The target is the Secretion system C-terminal sorting domain-containing protein from Bacteroidota.

Target sequence: MKKLTTLIIVVLMANFSFSQAGSGSLPEDELKSADLSELKIYPNPARECTFFEYSIPADCEKSIVRIYNIIGEEIERIEPDGLTGKIKINTFEYEPGLYIVKMINAGHEILSRKFRVVR

Starting minibinder sequence: SDNIEILKRFMMLIPNLDKDDITEAIEEFYETLKEQGKLDEEVEKKIKKLKDALGENFDDVIDEFL

Computed backbone of the complex, before any changes:
Amino acid sequence: MKKLTTLIIVVLMANFSFSQAGSGSLPEDELKSADLSELKIYPNPARECTFFEYSIPADCEKSIVRIYNIIGEEIERIEPDGLTGKIKINTFEYEPGLYIVKMINAGHEILSRKFRVVR
Amino acid sequence: SDNIEILKRFMMLIPNLDKDDITEAIEEFYETLKEQGKLDEEVEKKIKKLKDALGENFDDVIDEFL
């Protein structure tokens, strides 16, 4: 659990993500899936709730949505039911601040969005 | 574990955001660490490098955190 081991894990995940963003090292089908995916978050800012309105290509049916606070802690994990839909997120117990939402397919991050919680 | 590890977790969140959103996220991360008393000089220096790198050398700054 030392810094070298943590760096190796971070490097693998960061290189994987940055390669997707910078070099296109993803399989072309996953790149096409990322281009066709949508995630809209409203209201933003959120007070007591917000909605994730999503569209996922048919070849990405095993996608997952993860919500992180700004210091990188996972707050919530959602498995979409179907390829399109709208999910209610209860933000009442969220601390005010910025949150990052990631849509992940087959272990690959395919899009990210941000939203803010206010009181 | 330590404050640099929090920074590394944050660095893994932001690559798929657009540049304006990355800038906002970095500023919020900075303010959040400051409010929590977790912003030491090493972390602050690295955050400033990250902000500067958003234009031209983002990959180089990521490698430095490795």

Every structure and binding outcome described here was predicted in silico, and none was measured.

The first design changed the binder's N16→G, and it underperformed the starting design in silico by a wide margin. N16 sat in the loop after helix 1, where it only grazed the target's E109 and S112. With glycine there, the binder could not be placed on the target with any confidence. Such light contacts do not readily explain so large a loss. Glycine frees the backbone, so one possibility is that it loosened a loop that positioned the neighbouring L17 against the target's S112 and R113. The starting design remained the reference, the best so far against which each new design was compared.

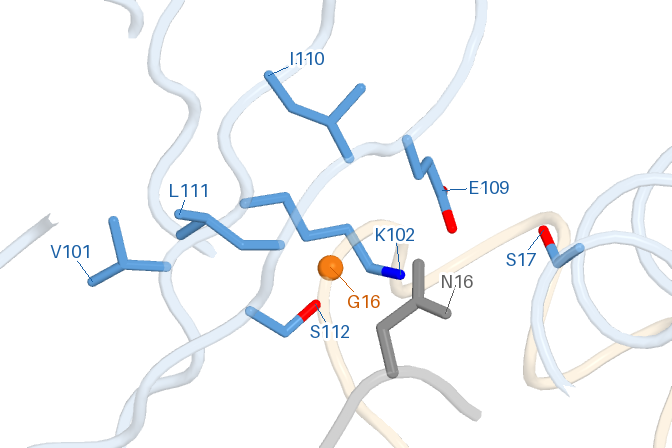
N16→G laid onto the earlier pose near target residues K102, E109 and S112, with the old side chain in gray, the new one in orange and the target's residues in blue. Dashes in these pictures mark polar contacts in a single prediction; some don't hold up in repeat predictions, and the text doesn't count them.

The second design carried D52→N in helix 3, and its predicted binding was about the same as that of the reference. Neither the aspartate nor its uncharged amide counterpart made lasting contact with the target. The pose shifted, but the negative charge at this position appeared to matter little. The mutation was not kept.

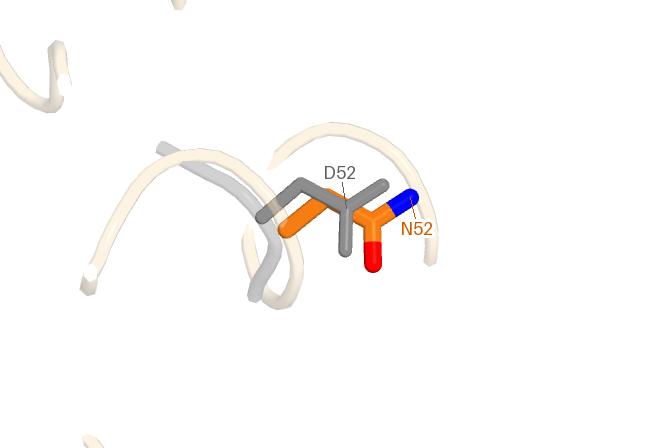
D52→N, with the old binder laid onto the new pose and no target residue close enough to be shown.

The third design combined E24→R, A25→Y and E28→R in helix 2, and predicted binding was far weaker. In the reference, E24 lay against the target's L98 and K114 and formed salt bridges with K114 and R116. E28 rested on I70 and L98, hydrogen-bonded to the L98 backbone and also paired with R116. Between them, the small A25 just reached I70 and L98.

The variant yielded no reliable pose. Two arginines facing a positively charged patch would be expected to repel it, and a tyrosine may not have fitted in the space of an alanine. Because the mutations arrived together, the blame could not be divided among them, and all were dropped.

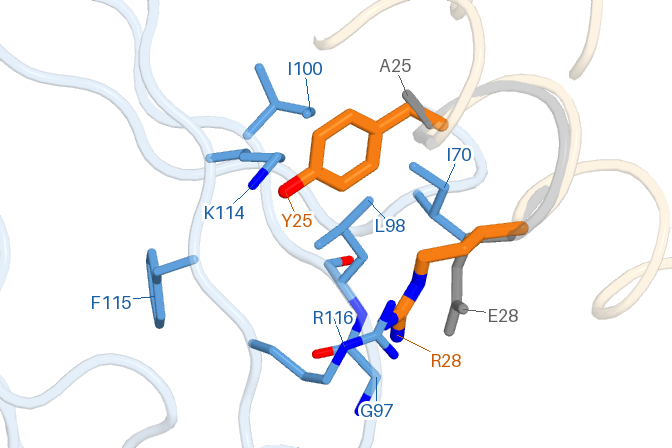
E28→R and A25→Y laid onto the earlier pose, with target residues including I70, L98, K114 and R116.

In the fourth design, L13→F in helix 1 was predicted to be severely damaging. The leucine had nestled among the target's Y68, G72, I100 and K102, and the phenylalanine touched the same residues. However, the pose moved and hydrogen bonds were lost nearby, from the binder's R9 to the backbone of I71 and from the backbone of the binder's M12 to K102. The larger, rigid ring probably could not occupy this site without displacing the helix, so keeping the same neighbours did not mean keeping the same fit. Leucine stayed.

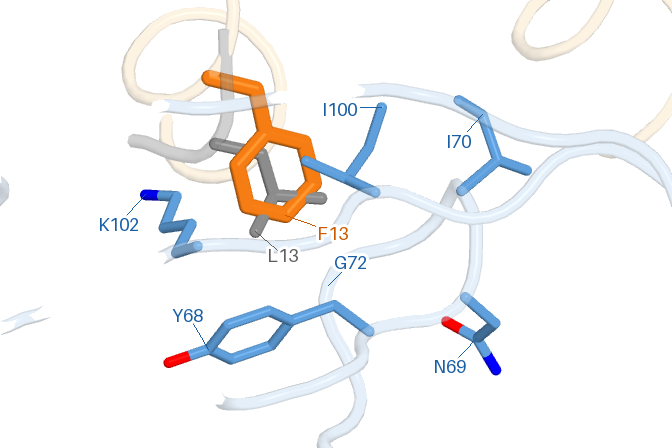
L13→F among target residues Y68, G72, I100 and K102.

The fifth design introduced P15→R at the end of helix 1, and it outperformed the reference in silico. Neither residue held a steady contact with the target. The pose shifted, and the binder actually gave up the M12 backbone bond to K102 and the contact of L13 with G72, so the contacts did not explain the gain. Proline restricts the backbone and lacks an amide hydrogen, and replacing it may have let the helix end settle differently. This design became the reference, and R15 was carried forward.

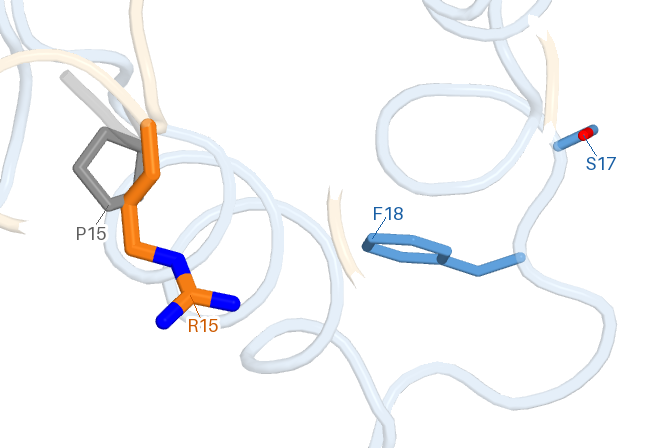
P15→R, shown with target residues S17 and F18.

With R9→Y in helix 1, the sixth design had weaker predicted binding. The arginine had lain against the target's G72 and hydrogen-bonded to the backbone of I71. Tyrosine preserved the contact with G72 but lost the hydrogen bond. Arginine's long, flexible side chain ends in several donors and is well suited to reaching exposed backbone carbonyls, which suggests that this polar link mattered beyond simply covering the loop. R9 was retained.

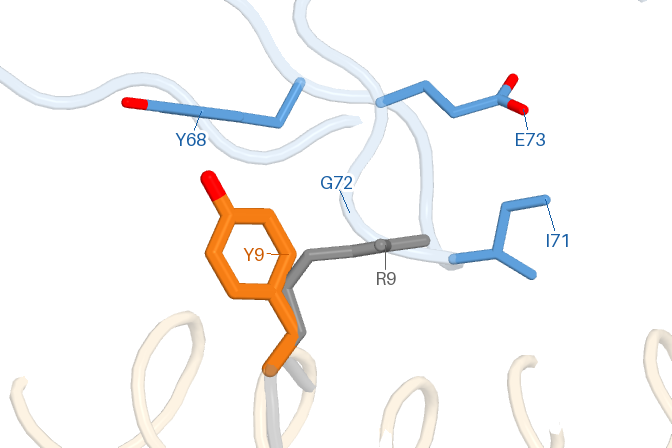
R9→Y beside target residues Y68, I71, G72 and E73.

The seventh design tested K51→Y in helix 3, which was predicted to be tolerated, with no clear change either way. Position 51 did not engage the target as lysine or as tyrosine, so exchanging a positive charge for an aromatic ring had little to act on at the interface. The reference stayed as it was.

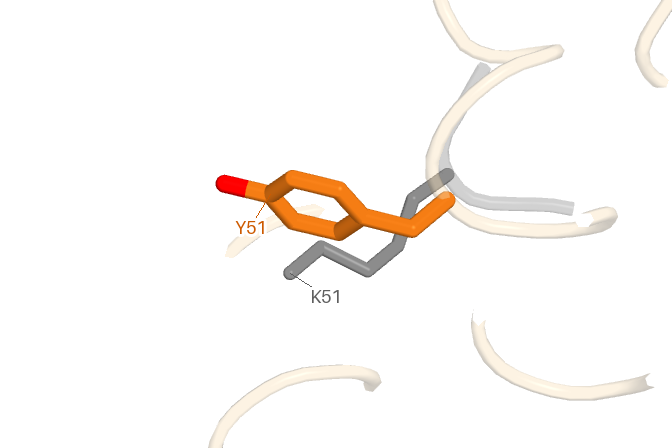
K51→Y, with no target residue near enough to appear.

The eighth design brought together K19→D in helix 2, K51→Y in helix 3 and L54→V in the loop that follows, and the set was predicted to be advantageous. None of these positions was in regular contact with the target before or after. Elsewhere, the binder's R9 gained a hydrogen bond to the backbone of the target's G72, alongside its bond to I71.

The effect was presumably indirect. Aspartate near the start of a helix can stabilize it, and here it also made the binder more negative near a basic part of the target, but those are only possibilities. K51→Y had done little alone, and the other mutations were never tested separately, so none could take the credit. All three were carried forward with R15 in the new reference.

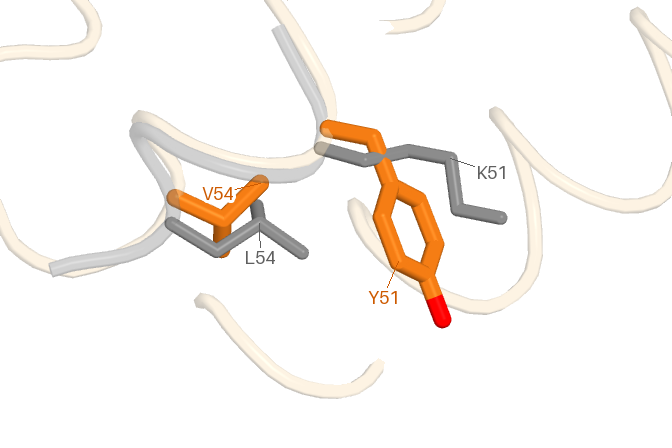
K51→Y and L54→V, with no target residue within range of the view.

The ninth design made the single mutation E24→K in helix 2 and underperformed in silico. The glutamate's salt bridges to the target's K114 and R116 disappeared, as did its close contact with L98. In their place, the new lysine put a positive charge close to that of K114. Attraction had apparently given way to repulsion, although this design could not separate the cost of losing the acid from that of adding a base. The mutation was rejected.

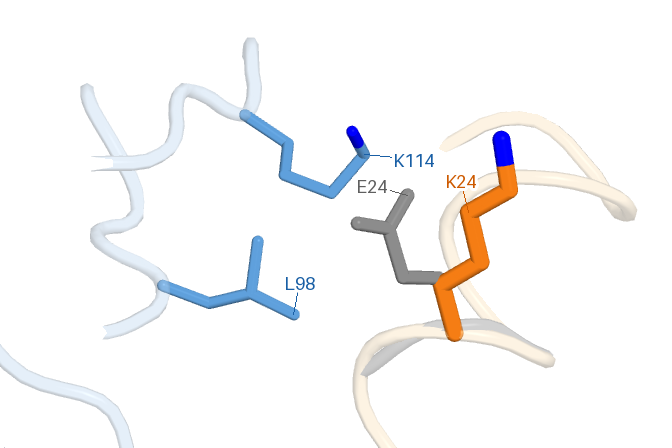
E24→K near target residues L98 and K114, with the old binder laid onto the new pose.

For the tenth design, R9→L, L17→W and E24→T were made together, and predicted binding was much weaker. Leucine at position 9 could not reproduce the hydrogen bonds to the I71 and G72 backbone, and only brushed the target's M13. Threonine at position 24 formed no salt bridges and scarcely reached R116. In the loop, L17 had rested on the target's S112 and R113, whereas the tryptophan lay against L98, I100 and K114 in a shifted pose.

The binder's I6 and T32 picked up contacts with I71, and its E28 with G97, but L13 came away from Y68 and K102 and lost its backbone hydrogen bond to K102. The new packing seemingly could not make up for the lost anchors. The share of each mutation was unknown, and none was kept.

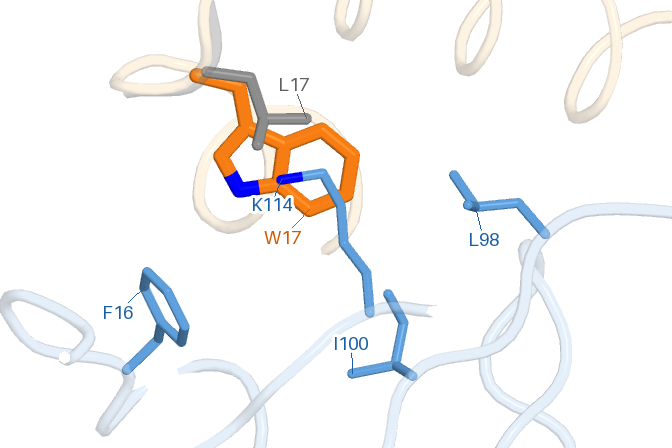
L17→W with target residues F16, L98, I100 and K114, the old binder laid onto the new pose.

In the eleventh design, F10→G in helix 1 was predicted to be damaging. The phenylalanine ring had covered the target's I70, which glycine hardly touched. The binder's I14 gained contact with I100 and its T32 with I71, while R9 lost its bond to the G72 backbone. Removing the ring probably left a hydrophobic gap that these adjustments did not fill, and glycine may also have destabilized the helix. F10 remained in place.

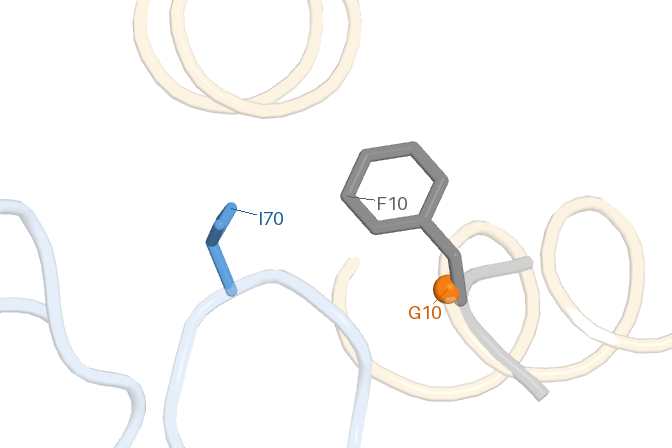
F10→G next to target residue I70.

The twelfth design returned to helix 1 with L13→Y, and it heavily underperformed the reference in silico. The leucine had been seated against the target's Y68, I100 and K102, with a hydrogen bond from its own backbone to K102. Tyrosine kept that bond and the contacts with Y68 and K102, and it reached G72 and hydrogen-bonded to its backbone. However, it lost I100, and the binder's R9 lost its whole hold on I71 and G72.

The new hydrogen bond thus came at the expense of existing ones. Both aromatic replacements at position 13 had disrupted R9, suggesting that a ring there crowded the loop it gripped. Leucine was again retained.

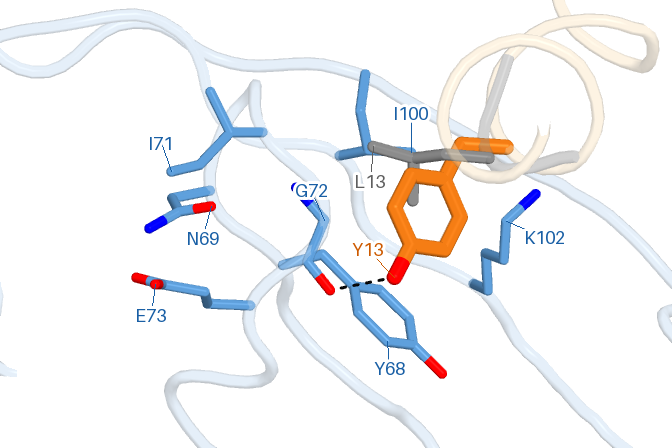
L13→Y with target residues including Y68, I71, G72, I100 and K102.

A25→S, the helix 2 mutation in the thirteenth design, left predicted binding essentially unchanged. Alanine had lightly touched the target's I70 and L98, and serine added equally faint contacts with I100 and K114. There seemed to be room for a small hydroxyl group, but it found no steady hydrogen-bonding partner on the target. The reference kept its alanine.

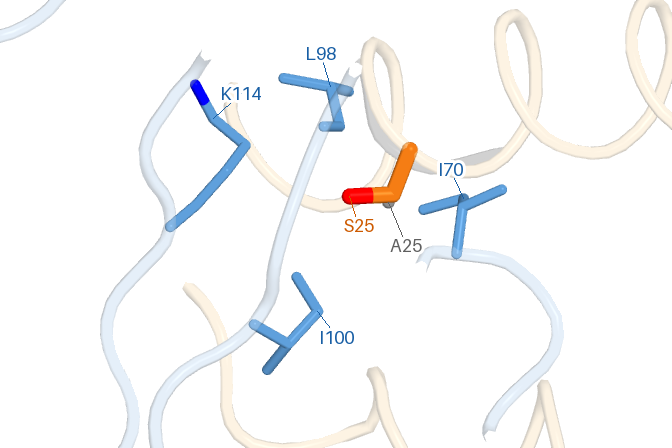
A25→S facing target residues I70, L98, I100 and K114.

The fourteenth design combined F10→Y in helix 1 with D21→Y and F29→M in helix 2, and the combination was predicted to be highly damaging. In the reference, F10 and F29 both pressed on the target's I70, F29 also covered I71, and D21 lay against K114 and formed a salt bridge with it. No dependable pose emerged for the variant, so its contacts could not be read. The mutations removed an acid facing a lysine, added a hydroxyl at a hydrophobic contact and replaced a flat ring with a flexible chain. Any of these might have contributed, and all were discarded.

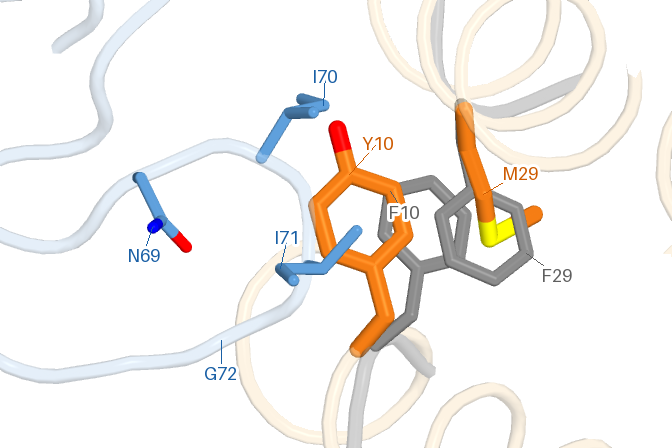
F10→Y and F29→M laid onto the earlier pose beside target residues N69, I70, I71 and G72.

The fifteenth design carried T23→I in helix 2 with D60→E and I62→V in helix 4, and it performed about as well as the reference in silico. None of the original residues had a persistent target contact. Afterwards, only I23 came near, glancing off the target's T6. The helix 4 mutations were conservative and away from the interface, consistent with the lack of change. The set was not adopted.

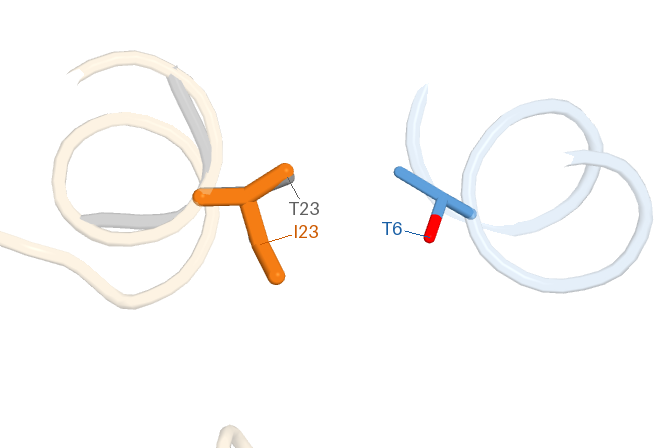
T23→I near target residue T6, with the old binder laid onto the new pose.

In the sixteenth design, E24→M in helix 2 gave weaker predicted binding. Methionine still lay against the target's L98 and K114, as glutamate had, but it could not form the salt bridges with K114 and R116. This comparison was informative because the packing survived and no repelling charge was added. Taken with E24→K, it suggested that the negative charge itself was what position 24 contributed. The glutamate stayed.

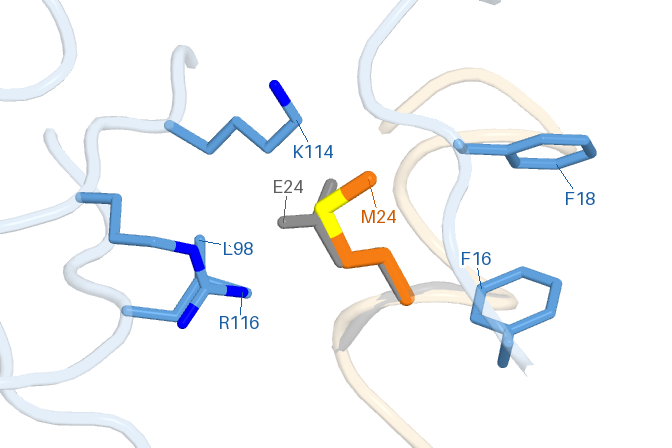
E24→M with target residues including L98, K114 and R116, the old binder laid onto the new pose.

The best design overall was the eighth, which differed from the start by P15→R, K19→D, K51→Y and L54→V. It outperformed the starting design in silico, and its interface was predicted with confidence.

Final minibinder sequence: SDNIEILKRFMMLIRNLDDDDITEAIEEFYETLKEQGKLDEEVEKKIKKLYDAVGENFDDVIDEFL

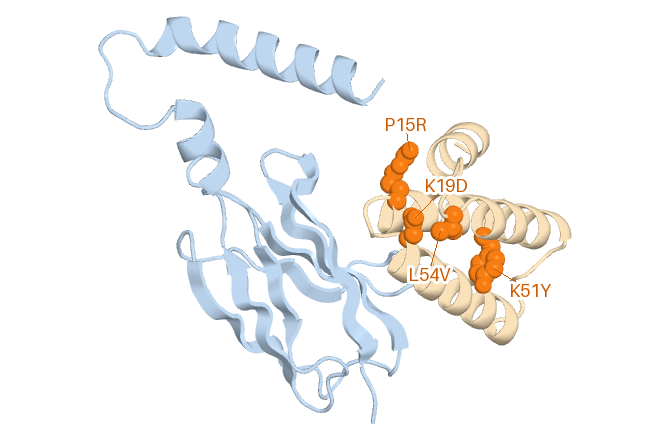
The whole final complex, with the target in pale blue, the binder in pale orange and the side chains that differ from the start as orange spheres.

For this target, the predictions favored a binder that covered a hydrophobic patch and met the polar groups around it. On helix 1, they favored leucine at position 13 against the target's Y68, I100 and K102, a large hydrophobic residue such as F10 over I70, and arginine at position 9 to bond with the backbone of I71 and G72. In the following loop, N16 hydrogen-bonded to the target's E109 in the final design, and L17 rested on S112 and R113.

On helix 2, the favored design set the acids D21, E24 and E28 against the target's K114 and R116, with E24 and E28 also lying on L98. The evidence was most direct for E24, since D21 and E28 were changed only in combinations. F29 and T32 completed the cover over I70, with F29 extending to I71, and either alanine or serine suited position 25.

The predictions disfavored aromatic rings at position 13, glycine at 10 or 16, loss of the arginine at 9, and a neutral or positive side chain at 24. No mutation tried at a main contact position improved predicted binding. The gains came from positions without steady target contacts, which made these the more promising places to vary while the contact residues were preserved.